Scientist: The surface this nanobody covers is almost entirely helical, a hydrophobic patch bordered by charged residues on an Hpt domain-containing protein.

The target is: MPLVDATVLEELEDELAGSGLAQRFARDYTAMWDQRYTRLAAAVESQDRASALDAVISLKITSAMVGGLRLAKLAELLEAVIRRGDFGEGQLLMGRVAEDGGQTVSELQATYILEND

The starting binder is: EVQLLESGGGEVQPGGSLRLSCAASGSTSGPGMMSWYRQAPGKQREWVSTIILDEPIYYAESVKGRFTISRDNAKNTLYLQMSSLRAEDTAVYYCARLFLDGGGGFTFYRYWGQGTLVTVKP

Predicted structure:
């Protein structure tokens, strides 16, 4: 079962009223994935609660907007873990974030190629 | 409930500037993005600009280079700085929040303000 729900980006394209704007958002998401992941991982490793919250909220929101709903739900769980200061559990979840993030990026790249004119 | 209130509209000469504000109040759980839209008399509502946290900012081609979207998270307020205004920019301007409910299924909810009128006089 795919991690990316393509109807989310279809709805966003309708709302954005611009040809290809949802595709540009998806491309930007995939291009920024390494930076976003690295920022989150560094904040969790250093137990920097404020930076980790900023990073995980950004991950949650952007993942939801591209239709990466499983990753968005995982980020929501990680956000709660960070808020209670459980950086041990937070570090364990980072492995799942890396795995699901990689699959989400791969699916977005494939889905973008499959979109018709 | 999320409530959005636009302000800052008014009459302006061609080439002039206005700054629109959108104050958000109420509960704002879940992920979201904030946008400006506009609707000229007799036309369909058209997207103007969108801002999401740390992501690149997006603009409609007709306003790129003239309009700047920004926000102040401490005040929970979205802004649209408009410059080099033209007659075709005359419209009611709306801010919008697209809200994602993270419950048993991710469902998007859209909240709209009531709008603020911008008139560019000939």

Colleague: Every structure and outcome here is a computed prediction, plausible but not verified by measurement. Numbering runs sequentially along each chain, not by an antibody scheme, and the baseline is the best design so far.

Scientist: Does G32→S/Y58→S/F108→L give better affinity than the start?

Colleague: No, poorer predicted affinity. Originally, binder Y58 lies against target R24 and F25 and hydrogen-bonds to D28, while binder F108 meets target M65 and G32 grazes I61. Losing two rings may hurt, but the variant cannot be placed reliably.

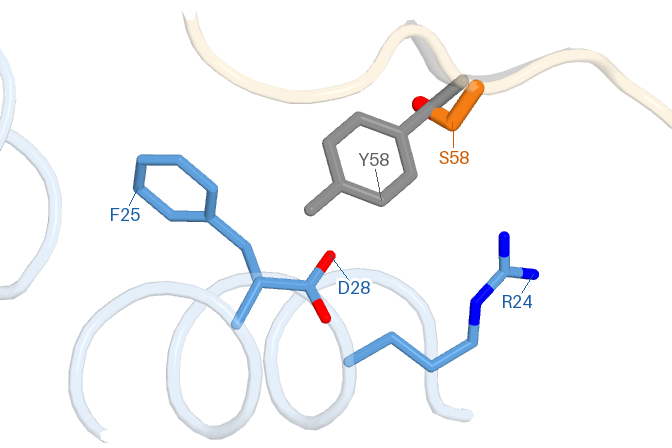
Y58→S overlaid on the earlier pose near target R24, F25 and D28, with old side chain gray, new orange and target residues blue. The close-ups each come from a single predicted structure, whose polar contacts are dashed; the description keeps to bonds found in a majority of the models.

Scientist: Would I52→V/D54→S lose grip?

Colleague: No, its predicted grip stays about the same. In CDR2, the shorter valine trades target F25 and M65 for I61, and binder D54 has little contact to lose.

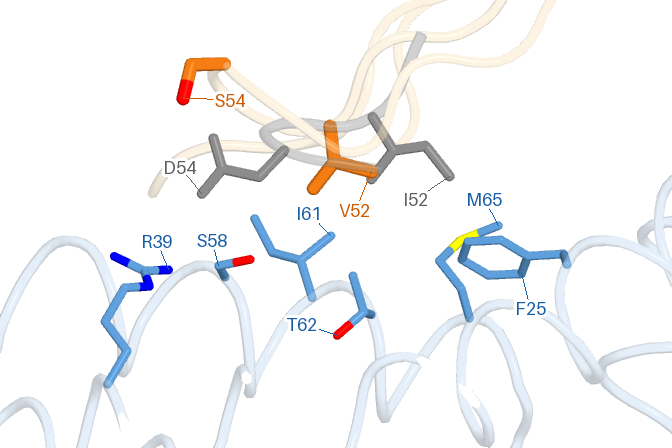
I52→V/D54→S near target F25, R39, S58, I61 and M65.

Scientist: With G32→V/I52→W/F108→V, does the binder hold on differently?

Colleague: Yes, it is predicted to lose hold. Tryptophan may crowd target F25 and M65, where isoleucine fits, but with three mutations and no dependable pose, that is conjecture.

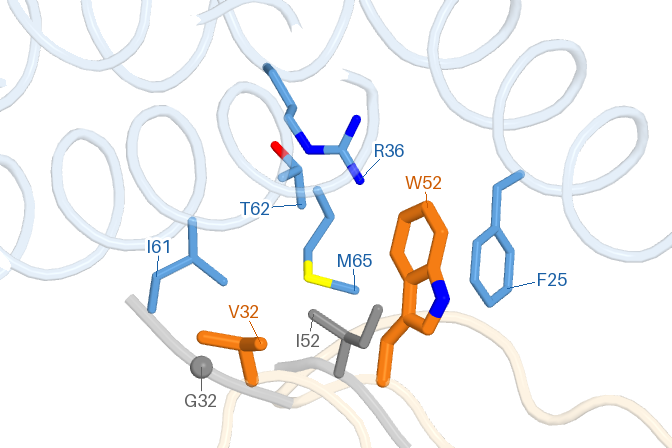
I52→W/G32→V near target F25, I61, T62 and M65.

Scientist: Is Y58→K/G102→W deleterious to binding?

Colleague: No, it is predicted to be neutral. Lysine gives up target R24 and F25 but reaches L21 and forms a salt bridge with D28. The CDR3 tryptophan spreads across target K60, A64, A72, K73 and E76. Gains and losses may cancel.

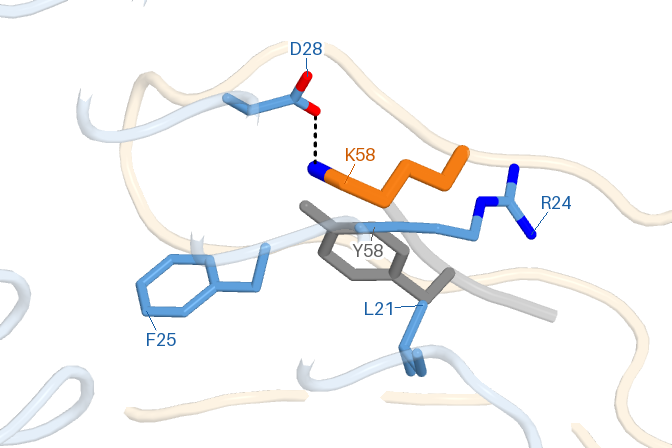
Y58→K near target L21, R24, F25 and D28.

Scientist: Does D54→R/E55→S improve affinity?

Colleague: No, predicted affinity is poorer. Both CDR2 acids go, including E55, which pairs with target R36. Arginine might be repelled by target R36 and R39, though the variant's placement is uncertain.

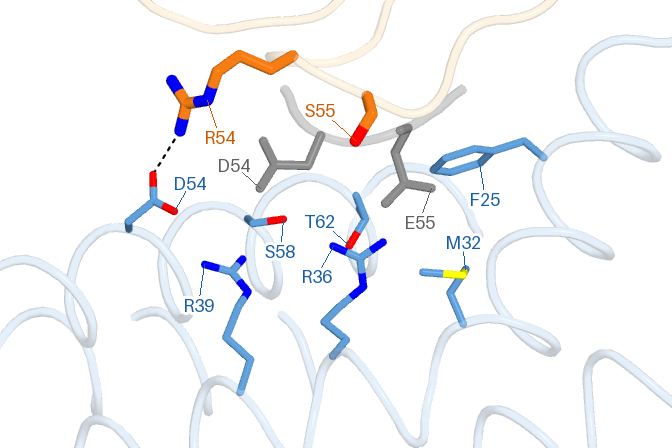
D54→R/E55→S near target R36, R39, S58 and T62.

Scientist: Would G102→W alone loosen the grip?

Colleague: No, the modelled grip is much the same. A backbone hydrogen bond to target K73 gives way to packing against K60, A72 and E76. This suggests that the earlier Y58→K is roughly neutral too.

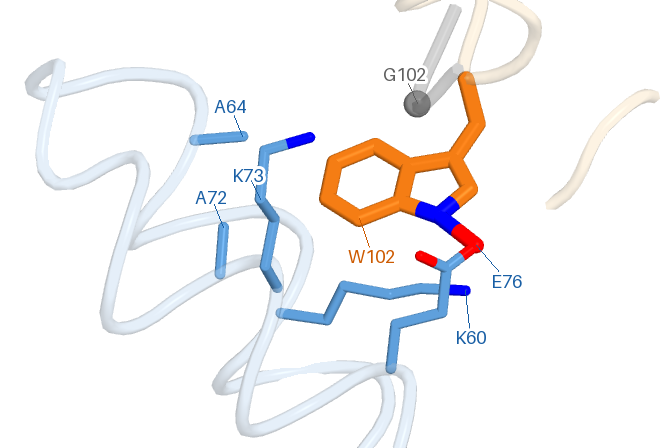
G102→W near target K60, A72, K73 and E76.

Scientist: Does E55→G change the hold?

Colleague: Yes, it is predicted to hold on better, and becomes the baseline. Glycine loses contact with target R36 and T62, but binder D54 takes over the R36 salt bridge and settles against target S58. A more flexible loop may allow that handover.

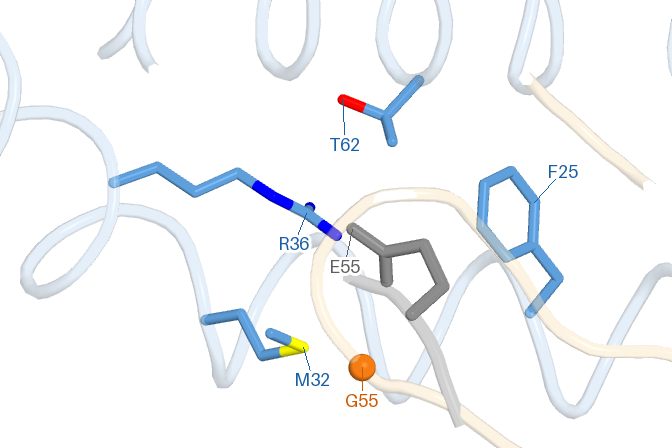
E55→G near target F25, M32, R36 and T62.

Scientist: Is P56→F/R110→L deleterious?

Colleague: No, it is predicted to be advantageous, and both mutations carry forward. Where the CDR2 proline meets only target M32, phenylalanine also covers F25, D28 and Y29. In CDR3, leucine forfeits the salt bridge to target E15. The ring's hydrophobic packing plausibly outweighs that, though neither mutation is isolated.

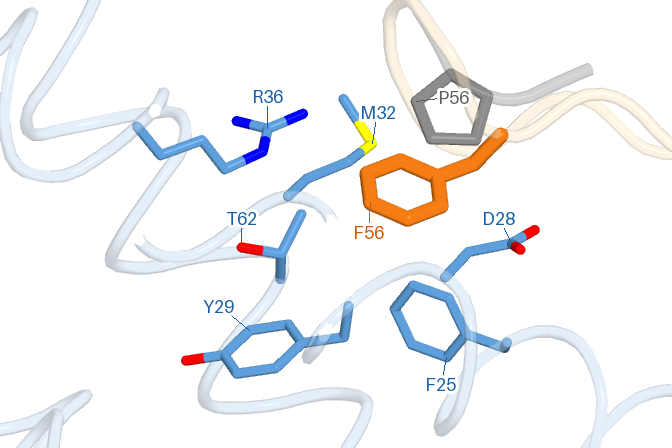
P56→F near target F25, D28, Y29 and M32.

Scientist: Does G102→T give better affinity than this baseline?

Colleague: No, about equal predicted affinity. Glycine only brushes target E76; threonine hydrogen-bonds to it and leans on K60, without evident benefit.

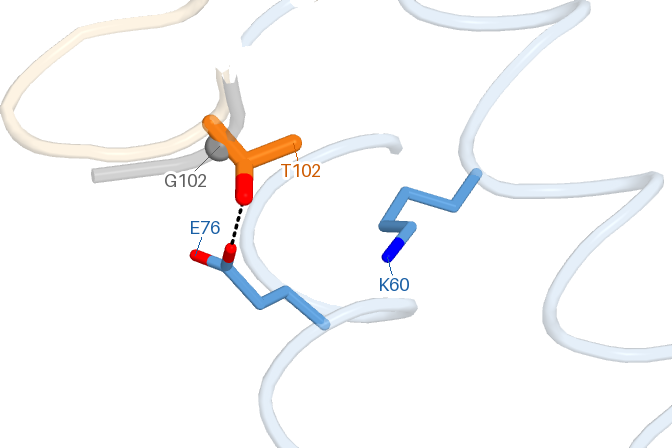
G102→T near target K60 and E76.

Scientist: Would F56→L/L100→D lose grip?

Colleague: Yes, its predicted grip loosens. Binder L56 no longer reaches target Y29, and aspartate in CDR3 abandons leucine's contacts with target I61 and A64. Both reduce hydrophobic packing, so either could be responsible.

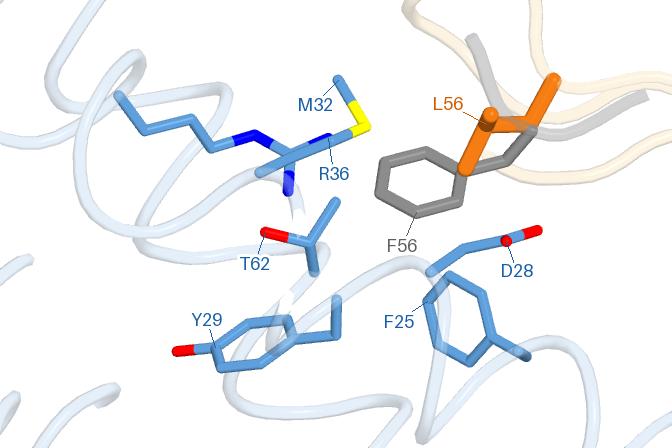
F56→L near target F25, D28, Y29 and M32.

Scientist: With F56→D/Y58→N, is the hold any different?

Colleague: Yes, the predicted hold is far weaker. Aspartate pairs with target R36 and asparagine keeps the hydrogen bond to D28, but both rings' packing along the target, from L21 to M32, disappears. Polar links seem a poor substitute.

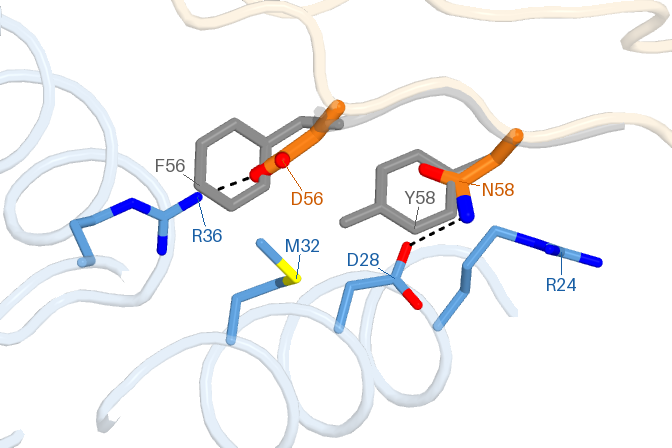
F56→D/Y58→N, with the old binder overlaid on the new pose, near target R24, D28, M32 and R36.

Scientist: Is the reversal G55→E deleterious?

Colleague: No, it is neutral in the prediction, so glycine stays. Glutamate regains its salt bridge to target R36. Glycine's earlier advantage may depend on its neighbours, since binder position 56 is now phenylalanine instead of proline.

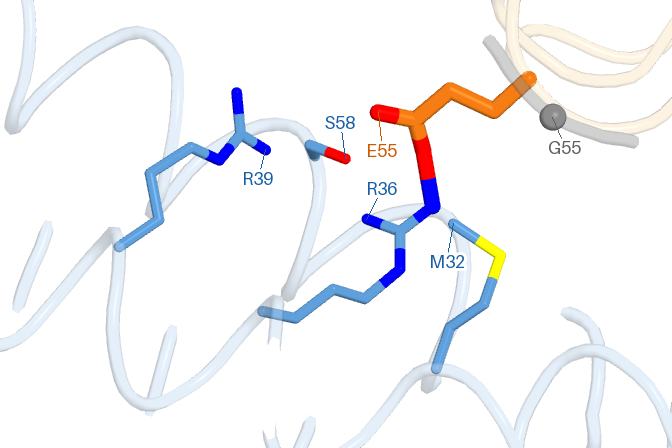
G55→E near target M32, R36, R39 and S58.

Scientist: Does G102→N raise affinity?

Colleague: No, computed affinity is about equal. Asparagine turns a glancing contact with target E76 into a hydrogen bond, which perhaps only replaces one with water.

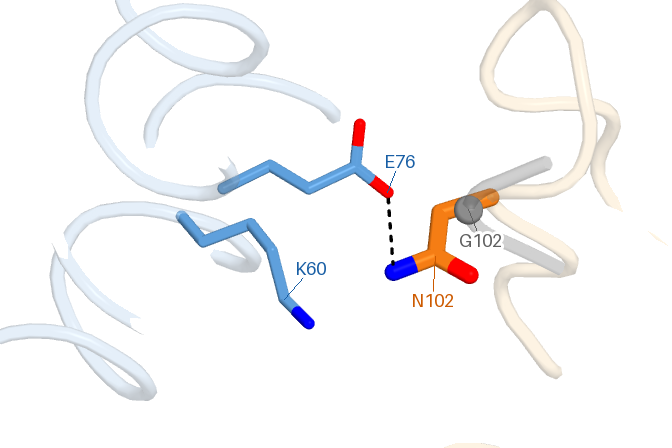
G102→N near target K60 and E76.

Scientist: Would F56→N/F108→Y weaken the grip?

Colleague: Yes, the modelled grip loosens greatly. Asparagine hydrogen-bonds to target D28 but leaves F25, Y29 and M32. The CDR3 tyrosine loses target A64 and M65 and merely skims V8 and L12. Added polarity probably suits these hydrophobic spots badly, though the two effects cannot be separated.

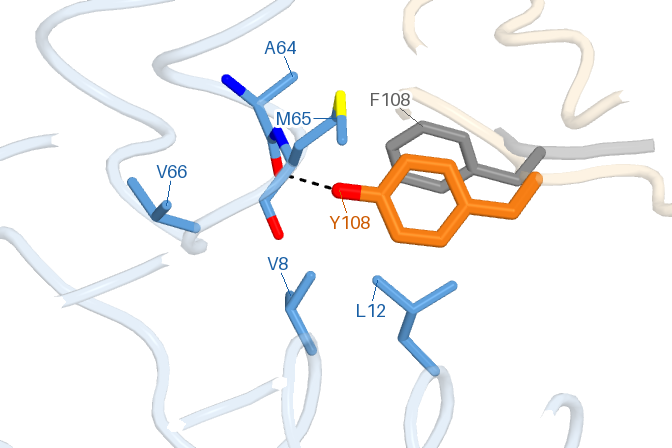
F108→Y near target V8, L12, A64 and M65.

Scientist: Does M33→N/I52→L/L100→I alter the hold?

Colleague: Yes, it is expected to lose hold. Methionine in CDR1 nestles among target L12, L16 and M65, whereas the shorter, polar asparagine hardly reaches the surface. Binder L52 loses target F25, while I100 keeps target I61 and A64, making the first two mutations the likelier causes.

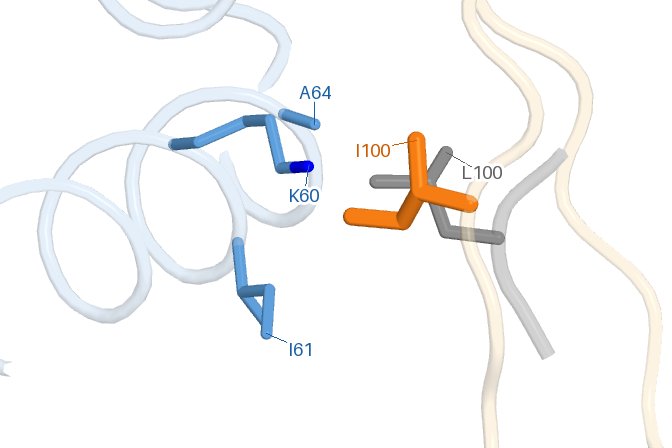
L100→I near target K60, I61 and A64.

Scientist: Is G32→V/G55→E/L98→R deleterious?

Colleague: No, it is predicted to be advantageous, and all three enter the baseline. The CDR1 valine rests on target I61 and M65, which glycine only grazes. Glutamate pairs with target R36 and hydrogen-bonds to S58. In CDR3, arginine replaces a scarcely engaged leucine and forms a salt bridge with target E15. Since G55→E alone is neutral, the gain probably involves one or both of the others.

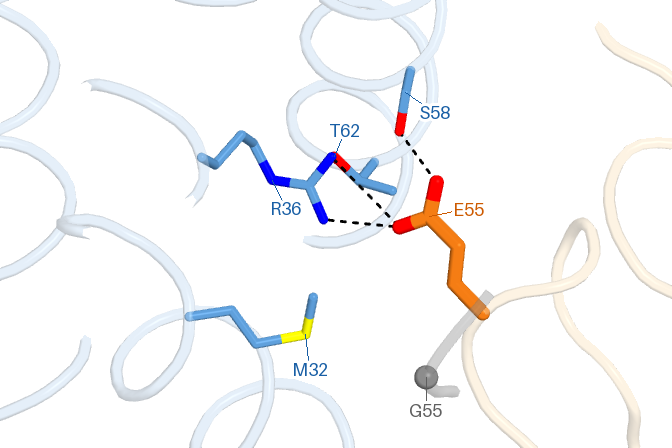
G55→E near target M32, R36, S58 and T62.

Scientist: Does G102→H give better affinity?

Colleague: No, predicted affinity is about the same. Histidine exchanges a faint touch on target E76 for packing and a hydrogen bond with K60, another extra contact here that seems to earn nothing.

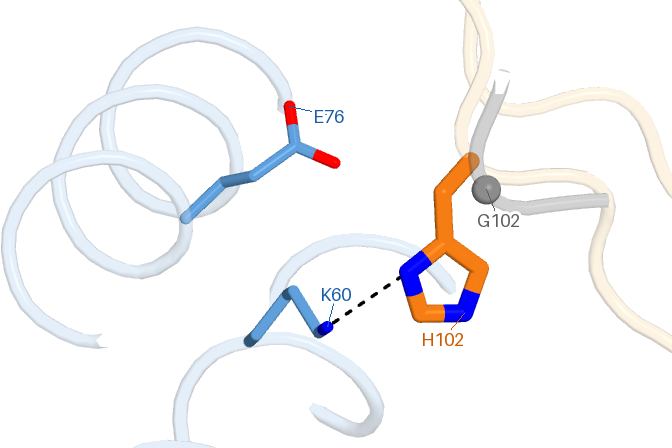
G102→H near target K60 and E76.

Scientist: Would E55→G/F56→Y/G104→P lose grip?

Colleague: Yes, its grip is expected to loosen. Binder D54 inherits glutamate's bonds to target R36 and S58, and tyrosine keeps the ring's packing while hydrogen-bonding to R36. Proline loses the backbone hydrogen bond to target K73 and may strain CDR3, but it is only one of three suspects.

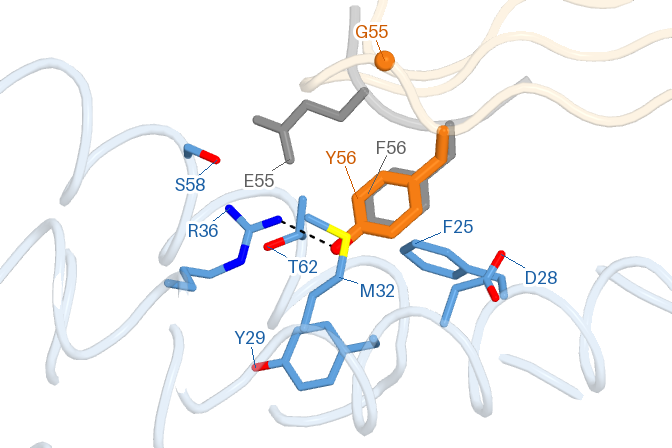
F56→Y/E55→G near target F25, D28, M32, R36 and S58.

Scientist: With T50→M/R98→N, does the binder hold on differently?

Colleague: Yes, it is predicted to lose hold. The CDR2 methionine adds target L16 to threonine's contact with L21, but asparagine drops the salt bridge to target E15. Binder V32, M33 and Y37 also lose contacts, so the missing charge, crowding by methionine, or both could be to blame.

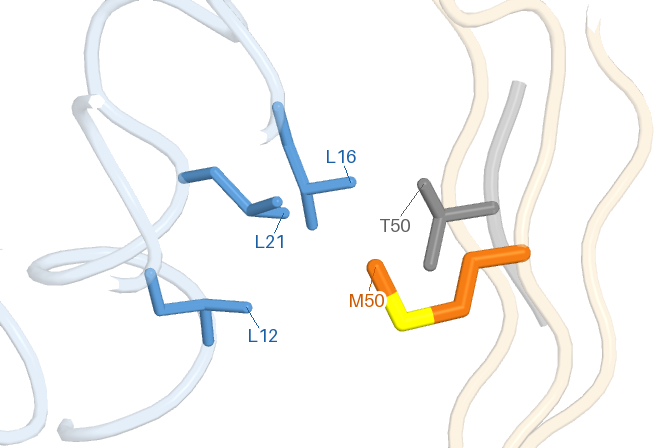
T50→M near target L12, L16 and L21.

Scientist: Which design is best overall?

Colleague: The one carrying G32→V/P56→F/L98→R/R110→L, with E55 restored. It is predicted to bind far better than the start, with moderate confidence in its interface.

Its sequence is: EVQLLESGGGEVQPGGSLRLSCAASGSTSGPVMMSWYRQAPGKQREWVSTIILDEFIYYAESVKGRFTISRDNAKNTLYLQMSSLRAEDTAVYYCARRFLDGGGGFTFYLYWGQGTLVTVKP

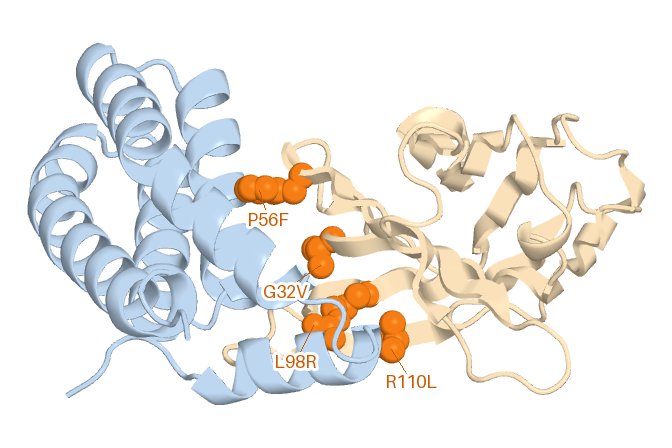
The final complex, target pale blue and binder pale orange, with side chains that differ from the start as orange spheres.

Scientist: What does this target want from a binder?

Colleague: The predictions favor a hydrophobic centre. Binder F56 and Y58 lay rings along the target helix bearing F25 and D28, while binder V32, M33, I52 and F108 gather around target M65. Framework Y37 and W47 cover target L16. At the edges, the predictions favor complementary charges: an acid at binder 54 or 55 for target R36, and arginine at binder 98 for target E15.

Binder position 102 accepts varied side chains without gain, and valine at 52 and lysine at 58 appear tolerated. Much of the evidence comes from combined mutations, but it argues against removing both CDR2 acids, putting tryptophan at 52 or proline at 104, and making 33, 100 or 108 more polar. Above all, avoid a small polar residue at binder 56, a feature shared by the designs with the largest predicted losses.